Reading the interface between a minibinder and a DUF177 protein

On the DUF177 domain-containing protein from Rhodoblastus, this minibinder covers a broad surface where helices bearing leucine and phenylalanine alternate with loops rich in aspartate, glutamate and proline. The binder has 87 residues, and all three of its helices meet the target.

Target sequence: MEDHAPPFSRTVAVESVGEAGSNVRFSATPAECERLAQLDELVALRDLTVEAQLTRRGREGLFARGRVTAVVTQTCVVTLDLFETQVDEPFEIAFAPEAEAKAAYERAMAELEAATDKARLLAEQPDPPDPIIDGRIDLGALACEFLALGLDPYPRKPGAAFEGHAEEDEPASPFAALSKMKKD

Starting binder sequence: MNFLRLMRFWMKKQFKKFEEFLKKEKPRNLKKVFKEAKELESLAAEKMKEIGKSKLSPREKLKKFREIFKLFDIFFDYLRRKYKKKR

Structure prediction before any mutation:
């Protein structure tokens, strides 16, 4: 299904990373950026780049340490003006064979489901490794993920402030809004 | 997509914003401020877990996460106004 392919894909064979490690750098094309901008509801996206140092993790795995950078254009929620910001997200991610990664993910989700203090568990637990698929890792897919993570869900130009937030003389409570969010 | 990583990343960002809020605003009645923050954090973690386990597409899950995190920005404005020190 075409919906499962990431809009920006750049794979590295695990076997190509020797004992000394490897450094890689990939940039999205203008067409890939345009498609990502549509998917992430951005006015524009340019210069999406992933850089990583890859090192061996045991016999079959990798560690990836690097960062994702991009320039995004968004609409300010206060002024409605267009403005640019930069996404710059460092990452440290372990990769493991698909079966190991799936088992680790399922175990971590089960622990989260059983936890009394889920927020604490989320803050303290290490991430499970990402899967190696057909002997390869996909740093472009990772870049897409970190781009999405780096976006401000409430974009405001530097210096813009919601003074109108206070005009009705009541503090709005987010608890009611969050409680009304429906499962689906 | 590794939804545990998504959840942890966004929660960590909100923790940093809360720490900055405390340093900058120095709100009155810190005990109540921390209590309200913990309550929102717990509700958000539950909602994110429900979204992560759902049958929604990855893009739909991401949209719902963004909705939750919009509420954190509203929450900081709410705390600022409710616990503002008099000048």
């Amino acid at each position: 299904m075409e919906d499962h392919a990431p809009p920006f894909s750049r794979t590295v064979a695990v076997e190509s990373v020797g004992e000394a490690g490897s450094n890689v750098r990939f940039s999205a094309t203008p067409a890939e950026c345009e498609r990502l901008a549509q998917l992430d509801e951005l006015v524009a996206l340019r210069d999406l780049t992933v850089e990583a140092q890859l090192t061996r993790r045991g016999r079959e795995g990798l560690f990836a340490r690097g960062r994702v950078t991009a320039v995004v254009t968004q609409t300010c929620v206060v002024t409605l003006d267009l403005f640019e910001t930069q996404v710059d997200e460092p990452f440290e991610i372990a990769f493991a064979p698909e079966a190991e990664a799936k088992a680790a993910y399922e175990r971590a989700m089960a622990e989260l489901e059983a936890a009394t203090d889920k927020a604490r568990l989320l803050a303290e637990q290490p991430d499970p490794p990402d899967p190696i698929i057909d002997g390869r890792i996909d740093l472009g897919a990772l870049a897409c993920e970190f781009l999405a993570l780096g976006l401000d869900p409430y974009p405001r130009k530097p210096g813009a402030a919601f003074e109108g937030h206070a005009e009705e003389d009541e503090p709005a409570s987010p608890f009611a809004a969050l409680s009304k969010m429906k499962k689906d | 997509m590794n939804f545990l990583r998504l959840m942890r990343f966004w929660m960590k960002k909100q923790f940093k914003k809360f720490e900055e809020f405390l340093k900058k605003e120095k709100p009155r009645n810190l005990k109540k401020v921390f209590k309200e923050a913990k309550e929102l954090e717990s509700l958000a973690a539950e909602k994110m877990k429900e979204i992560g386990k759902s049958k929604l597409s990855p893009r739909e899950k991401l949209k719902k996460f963004r909705e939750i995190f919009k509420l954190f920005d509203i929450f900081f404005d709410y705390l600022r106004r409710k616990y503002k020190k008099k000048r």

Every structure and every effect on binding described here comes from computation, with nothing measured. The steps form a ranked series of variants, each built from and compared with the current lead, which at first is the starting binder. Changed residues always belong to the binder, and the target's residues are identified as such.

1. What happens when R5Y and L62E are made together? In helix 1, R5 lies against target I93 and D127 and forms salt bridges with target D130 and E145, while L62 in helix 3 touches target A148. The predicted effect is strongly negative, and the variant cannot be placed reliably. Lost charge pairing or a new carboxylate near an acidic surface could each be responsible.

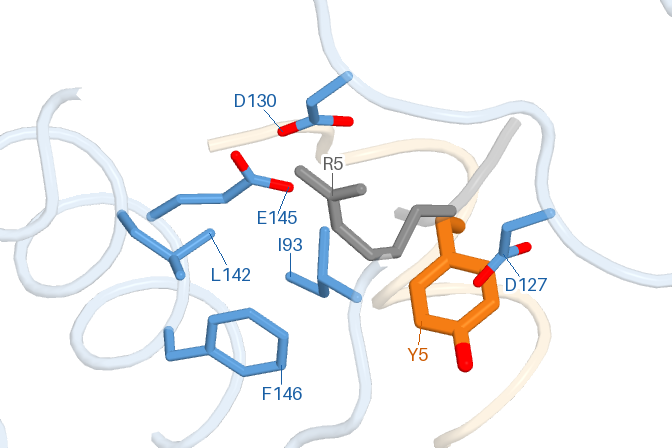
R5Y, with the variant laid onto the earlier pose, shows the old side chain in gray, the new in orange, and target I93, D127, D130, L142, E145 and F146 in blue. Each close-up shows one of several predicted models, with close polar atoms joined by dashes; the description keeps to bonds found in a majority of the models.

2. Does L56S matter, at a loop leucine that rests on target D184? The calculation is indifferent, so the current lead stays. Serine makes no lasting contact with the target, which suggests that the leucine's contact is worth little.

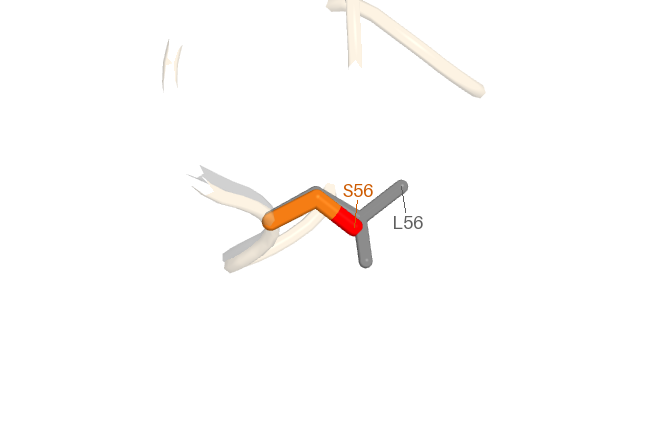
L56S, with the old binder laid onto the new pose and no target residue near enough to draw.

3. What about L56Y at that same contact, joined by E67D in helix 3, where the glutamate grazes target M181? Predicted binding is about the same. Y56 touches and hydrogen bonds to target D184, while D67 has no steady partner. An added hydrogen bond at the target's chain end evidently need not bring a net gain.

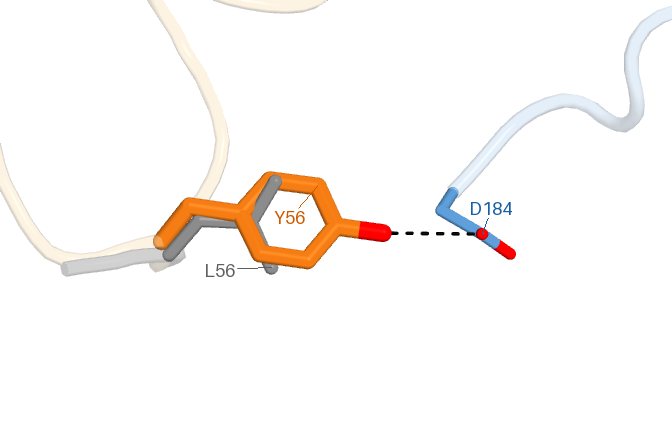
L56Y beside target D184.

4. How does helix 2 respond to E36Y and L40V, where E36 brushes target F175 and L40 sits against it? The variant is a poorer predicted binder, with no trustworthy pose from which to read contacts. Valine may be too short to reach the ring, although the bulky tyrosine could also be the cause.

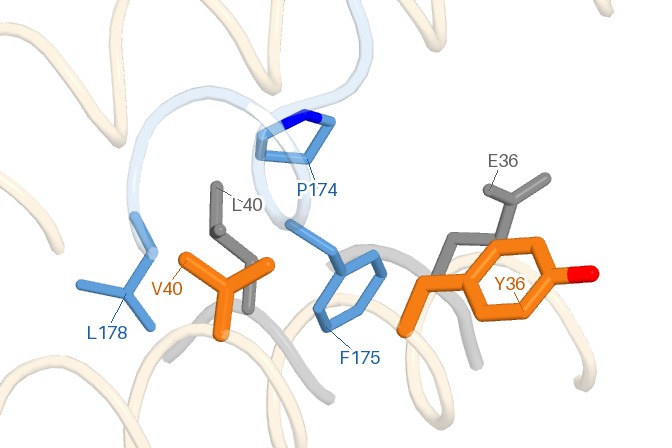
L40V and E36Y with target P174, F175 and L178.

5. What follows from F9R, which replaces a helix 1 ring lying against target E89, F146 and L149? This change is strongly favored by the calculation, and the variant becomes the current lead. R9 still touches target F146 and L149. Binder K13 gains a hydrogen bond to the backbone of target L149, and binder M1 reaches target E145. Arginine probably suits this spot because its carbon stem preserves packing while its charge complements the acidic surroundings.

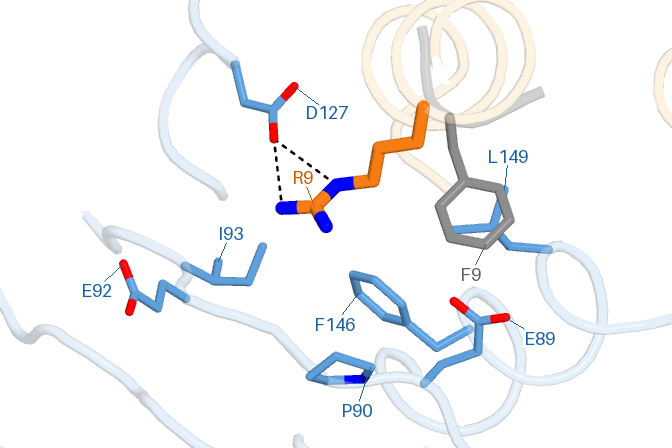
F9R among target E89, P90, E92, I93, D127, F146 and L149.

6. What do M1G and F75V do, given that the N-terminal M1 touches target E145 and F75 in helix 3 covers target P174 and F175? The pair is inferior by the score. Glycine hardly reaches target E145, and valine keeps only target P174. Both changes remove packing, so either could account for the loss.

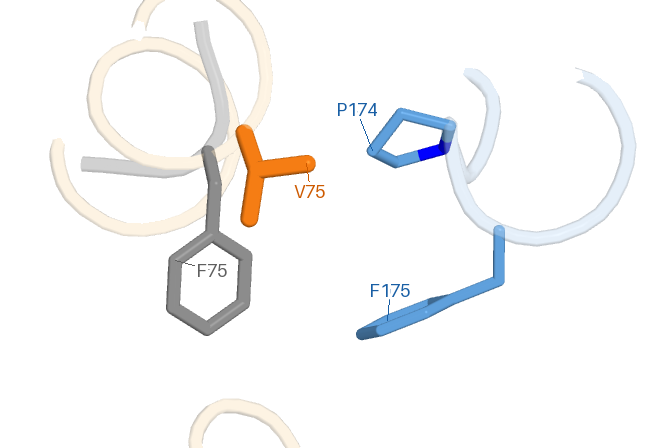
F75V next to target P174 and F175.

7. How does R8K fare, where the helix 1 arginine leans on target L122 and forms a salt bridge with target D127? The predicted effect is neutral. Lysine keeps both interactions and hydrogen bonds to the backbone of target Q125, so either long, positive side chain seems to serve.

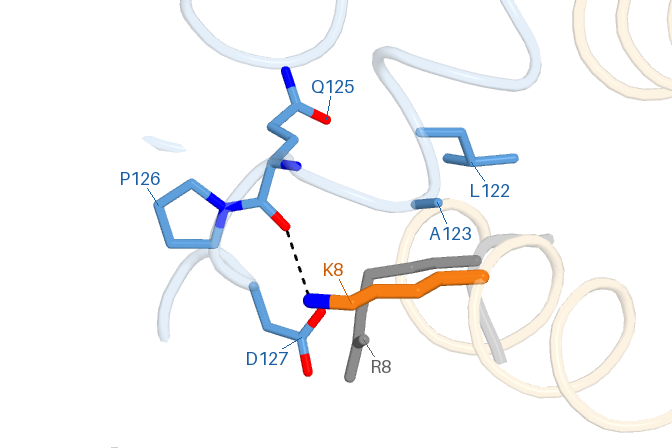
R8K with target L122, A123, Q125, P126 and D127.

8. What comes of R59P and K70L in helix 3, whose original residues touch target L39 and P153, respectively? The calculation disfavors the combination. P59 has no persistent target contact, while L70 lies against target P153 and Y154. Proline may disturb the helix, or the lysine's charge may be missed; this step cannot separate the two.

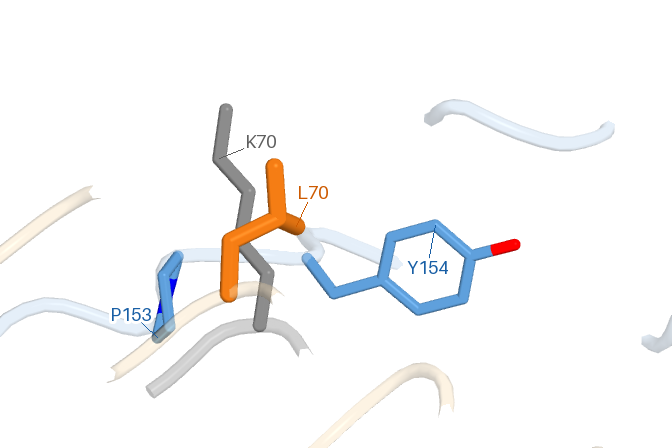
K70L beside target P153 and Y154.

9. Does L62V make a difference, shortening the helix 3 leucine that meets target A148? The variant ranks about level with the current lead. Valine only skims that alanine, so close packing here appears dispensable. Whether the site accepts a charge, as tried in step 1, remains open.

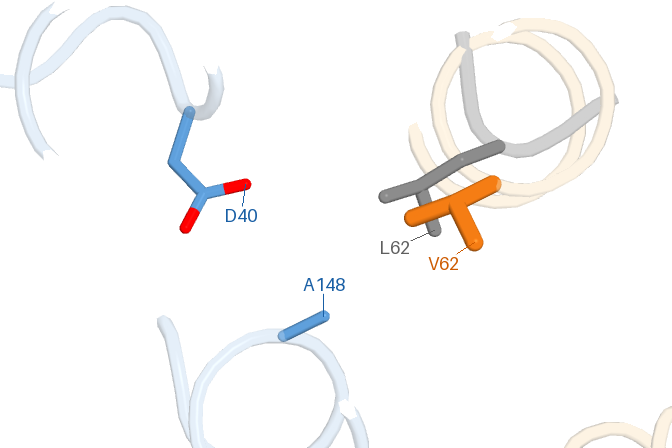
L62V near target D40 and A148.

10. What is the effect of K13V, where the helix 1 lysine forms a salt bridge with target E89 and a hydrogen bond to the backbone of target L149? The result is a far poorer predicted binder. Valine holds no steady contact with the target. It has neither the reach nor the charged amino group for those interactions, which probably explains the large loss.

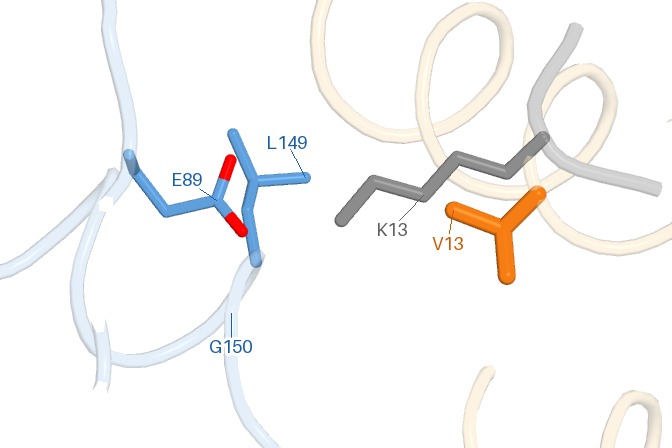
K13V with target E89, L149 and G150.

11. How does M7R play out, at a helix 1 methionine resting on target L122? Predicted binding is essentially unchanged. Arginine touches the same leucine, presumably through its carbon stem, though binder A45 and E46 lose packing around target K118. Extra positive charge in helix 1 is thus not automatically rewarded.

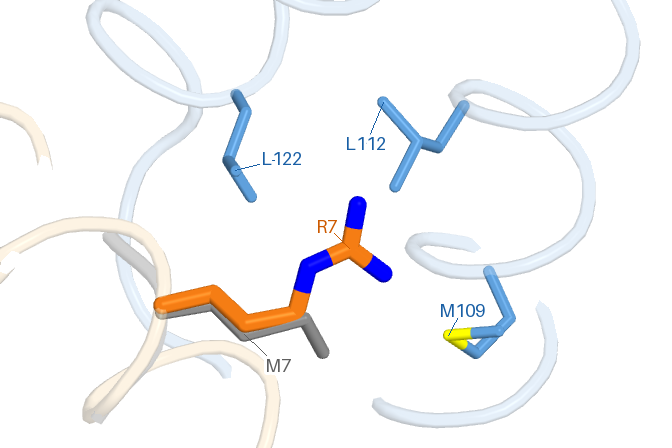
M7R near target M109, L112 and L122.

12. What does E36R do, reversing the charge of the helix 2 residue that brushes target F175? The calculation shows no clear preference. Arginine now lies against the ring, to no evident benefit. This tolerance hints that L40V causes the loss in step 4, although tyrosine at position 36 might behave differently from arginine.

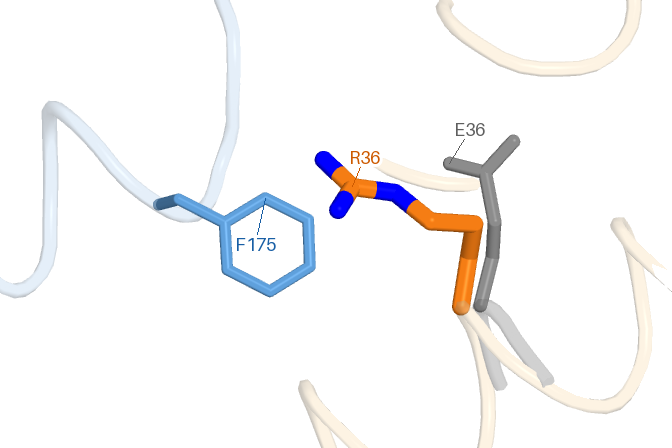
E36R beside target F175.

13. Do K63R and K64A shift the balance in helix 3, where K63 just reaches target E41 and K64 touches target D184? The outcome is roughly a tie. R63 makes glancing contact with target L39 and E41, and A64 has no steady partner. As in step 2, contact with the target's last residue seems to count for little.

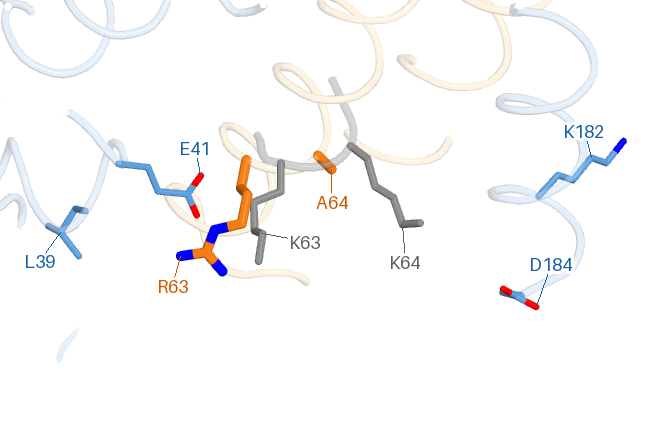
K64A and K63R with target L39, E41, K182 and D184.

14. What if K53N, at a helix 2 lysine touching target M109, accompanies F75V, at the ring covering target P174 and F175? The predicted effect is negligible. Asparagine keeps the contact with target M109, and valine again retains only target P174. This points toward M1G as the liability in step 6, unless K53N is offsetting a cost here.

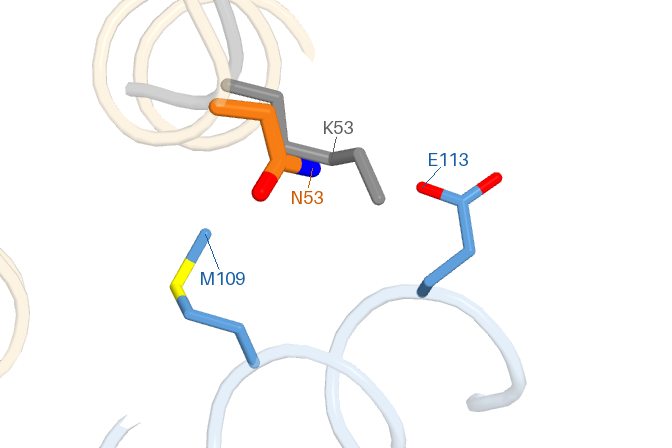
K53N near target M109 and E113.

15. How do F15W and D73M fare, when F15 in helix 1 touches target A123 and D73 in helix 3 rests on target Y154, close to the like charge of target D152? They leave the ranking much as it is. W15 loses steady contact, while M73 stays on target Y154. Any relief of repulsion may be cancelled by losses, including the salt bridges of binder K38 and R66.

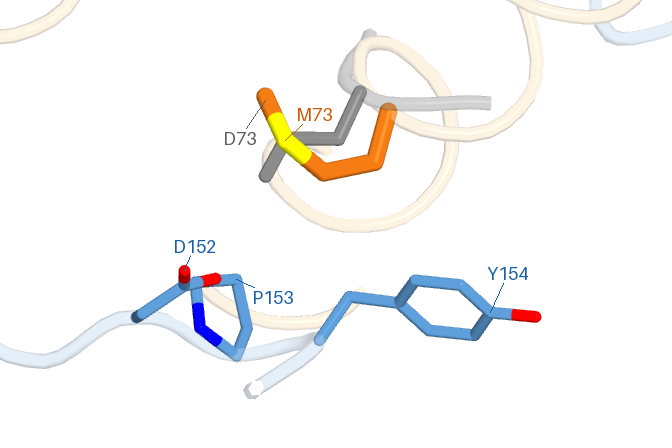
D73M with target D152, P153 and Y154.

16. Does the charge reversal E41K matter, where the binder's helix 2 glutamate meets target A119? The variant is comparable to the current lead by the score. Lysine touches the same alanine, suggesting that the sign of the charge here is unimportant.

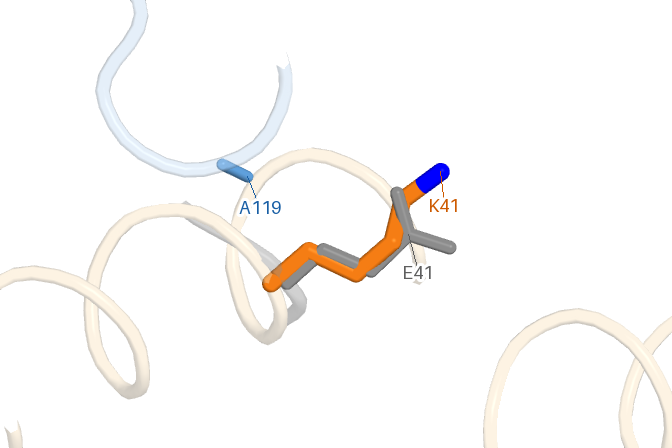
E41K beside target A119.

17. What results from L40F and K49L in helix 2? L40 sits on target F175, and K49 lies along target L112, E113 and K118, forming a salt bridge with the glutamate. The predicted effect is positive, and both changes join F9R in the current lead. F40 spans target P174, F175 and L178, while L49 meets target M109, L112 and K118. Broader nonpolar packing is a plausible reason at either site, but neither change is tested alone.

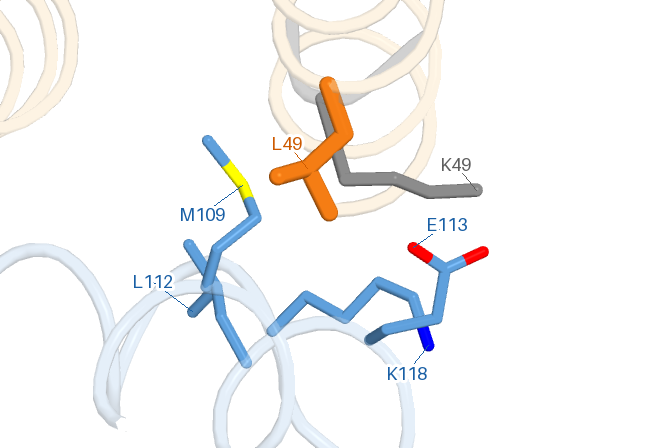
K49L among target M109, L112, E113 and K118.

18. What about E41F and R59E, where binder E41 in helix 2 now only grazes target A119, and R59 in helix 3 touches target L39 and forms a salt bridge with target D40? The variant is a better predicted binder and becomes the current lead. F41 still scarcely reaches the alanine, and E59 keeps the leucine contact without the salt bridge. These local contacts do not explain the gain. Shifts elsewhere may contribute, such as a new hydrogen bond from binder R66 to the backbone of target L39.

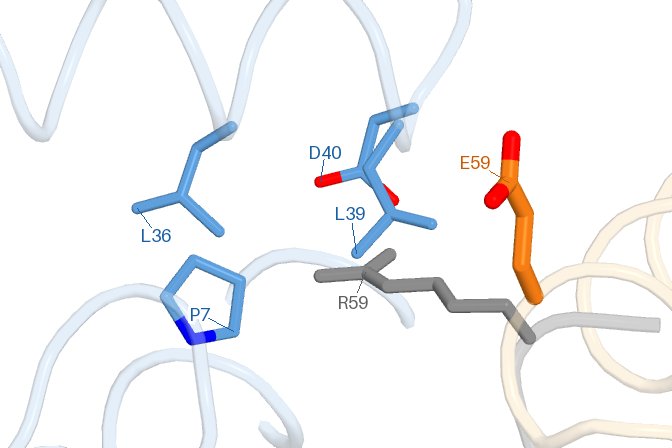
R59E with target P7, L36, L39 and D40.

The best design overall carries F9R, L40F, E41F, K49L and R59E. It ranks far above the start, and its interface is predicted with confidence.

Final binder sequence: MNFLRLMRRWMKKQFKKFEEFLKKEKPRNLKKVFKEAKEFFSLAAEKMLEIGKSKLSPEEKLKKFREIFKLFDIFFDYLRRKYKKKR

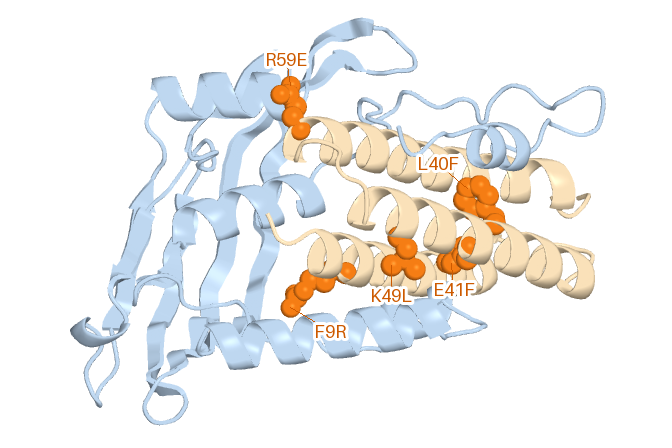
The whole final complex, with the target in pale blue, the binder in pale orange and the side chains that differ from the start as orange spheres.

The predictions most clearly favor long, positive side chains where helix 1 faces the target's acidic residues. Arginine at binder position 9 lies on target F146 and L149 and, in the final model, pairs with target D127. Lysine at position 13 links target E89 to the backbone of target L149. Position 8 accepts arginine or lysine, and binder R5, paired with target D130 and E145, is probably worth keeping, though it is never changed alone.

In helix 2, the predictions favor phenylalanine at position 40, against target P174, F175 and L178, together with leucine at 49, beside target L112. Binder F41 and E59 are also favored as a pair, for unclear reasons. Positions 7, 36, 56, 63 and 64 appear tolerant of the changes tried alone or in neutral pairs.

The clearest thing to avoid is a short, nonpolar residue at binder position 13. The predictions also strongly disfavor R5Y with L62E, and disfavor E36Y with L40V, M1G with F75V, and R59P with K70L. Overall, they favor a binder that keeps its charge pairing along helix 1 and covers the target's nonpolar patches with ample side chains from helix 2.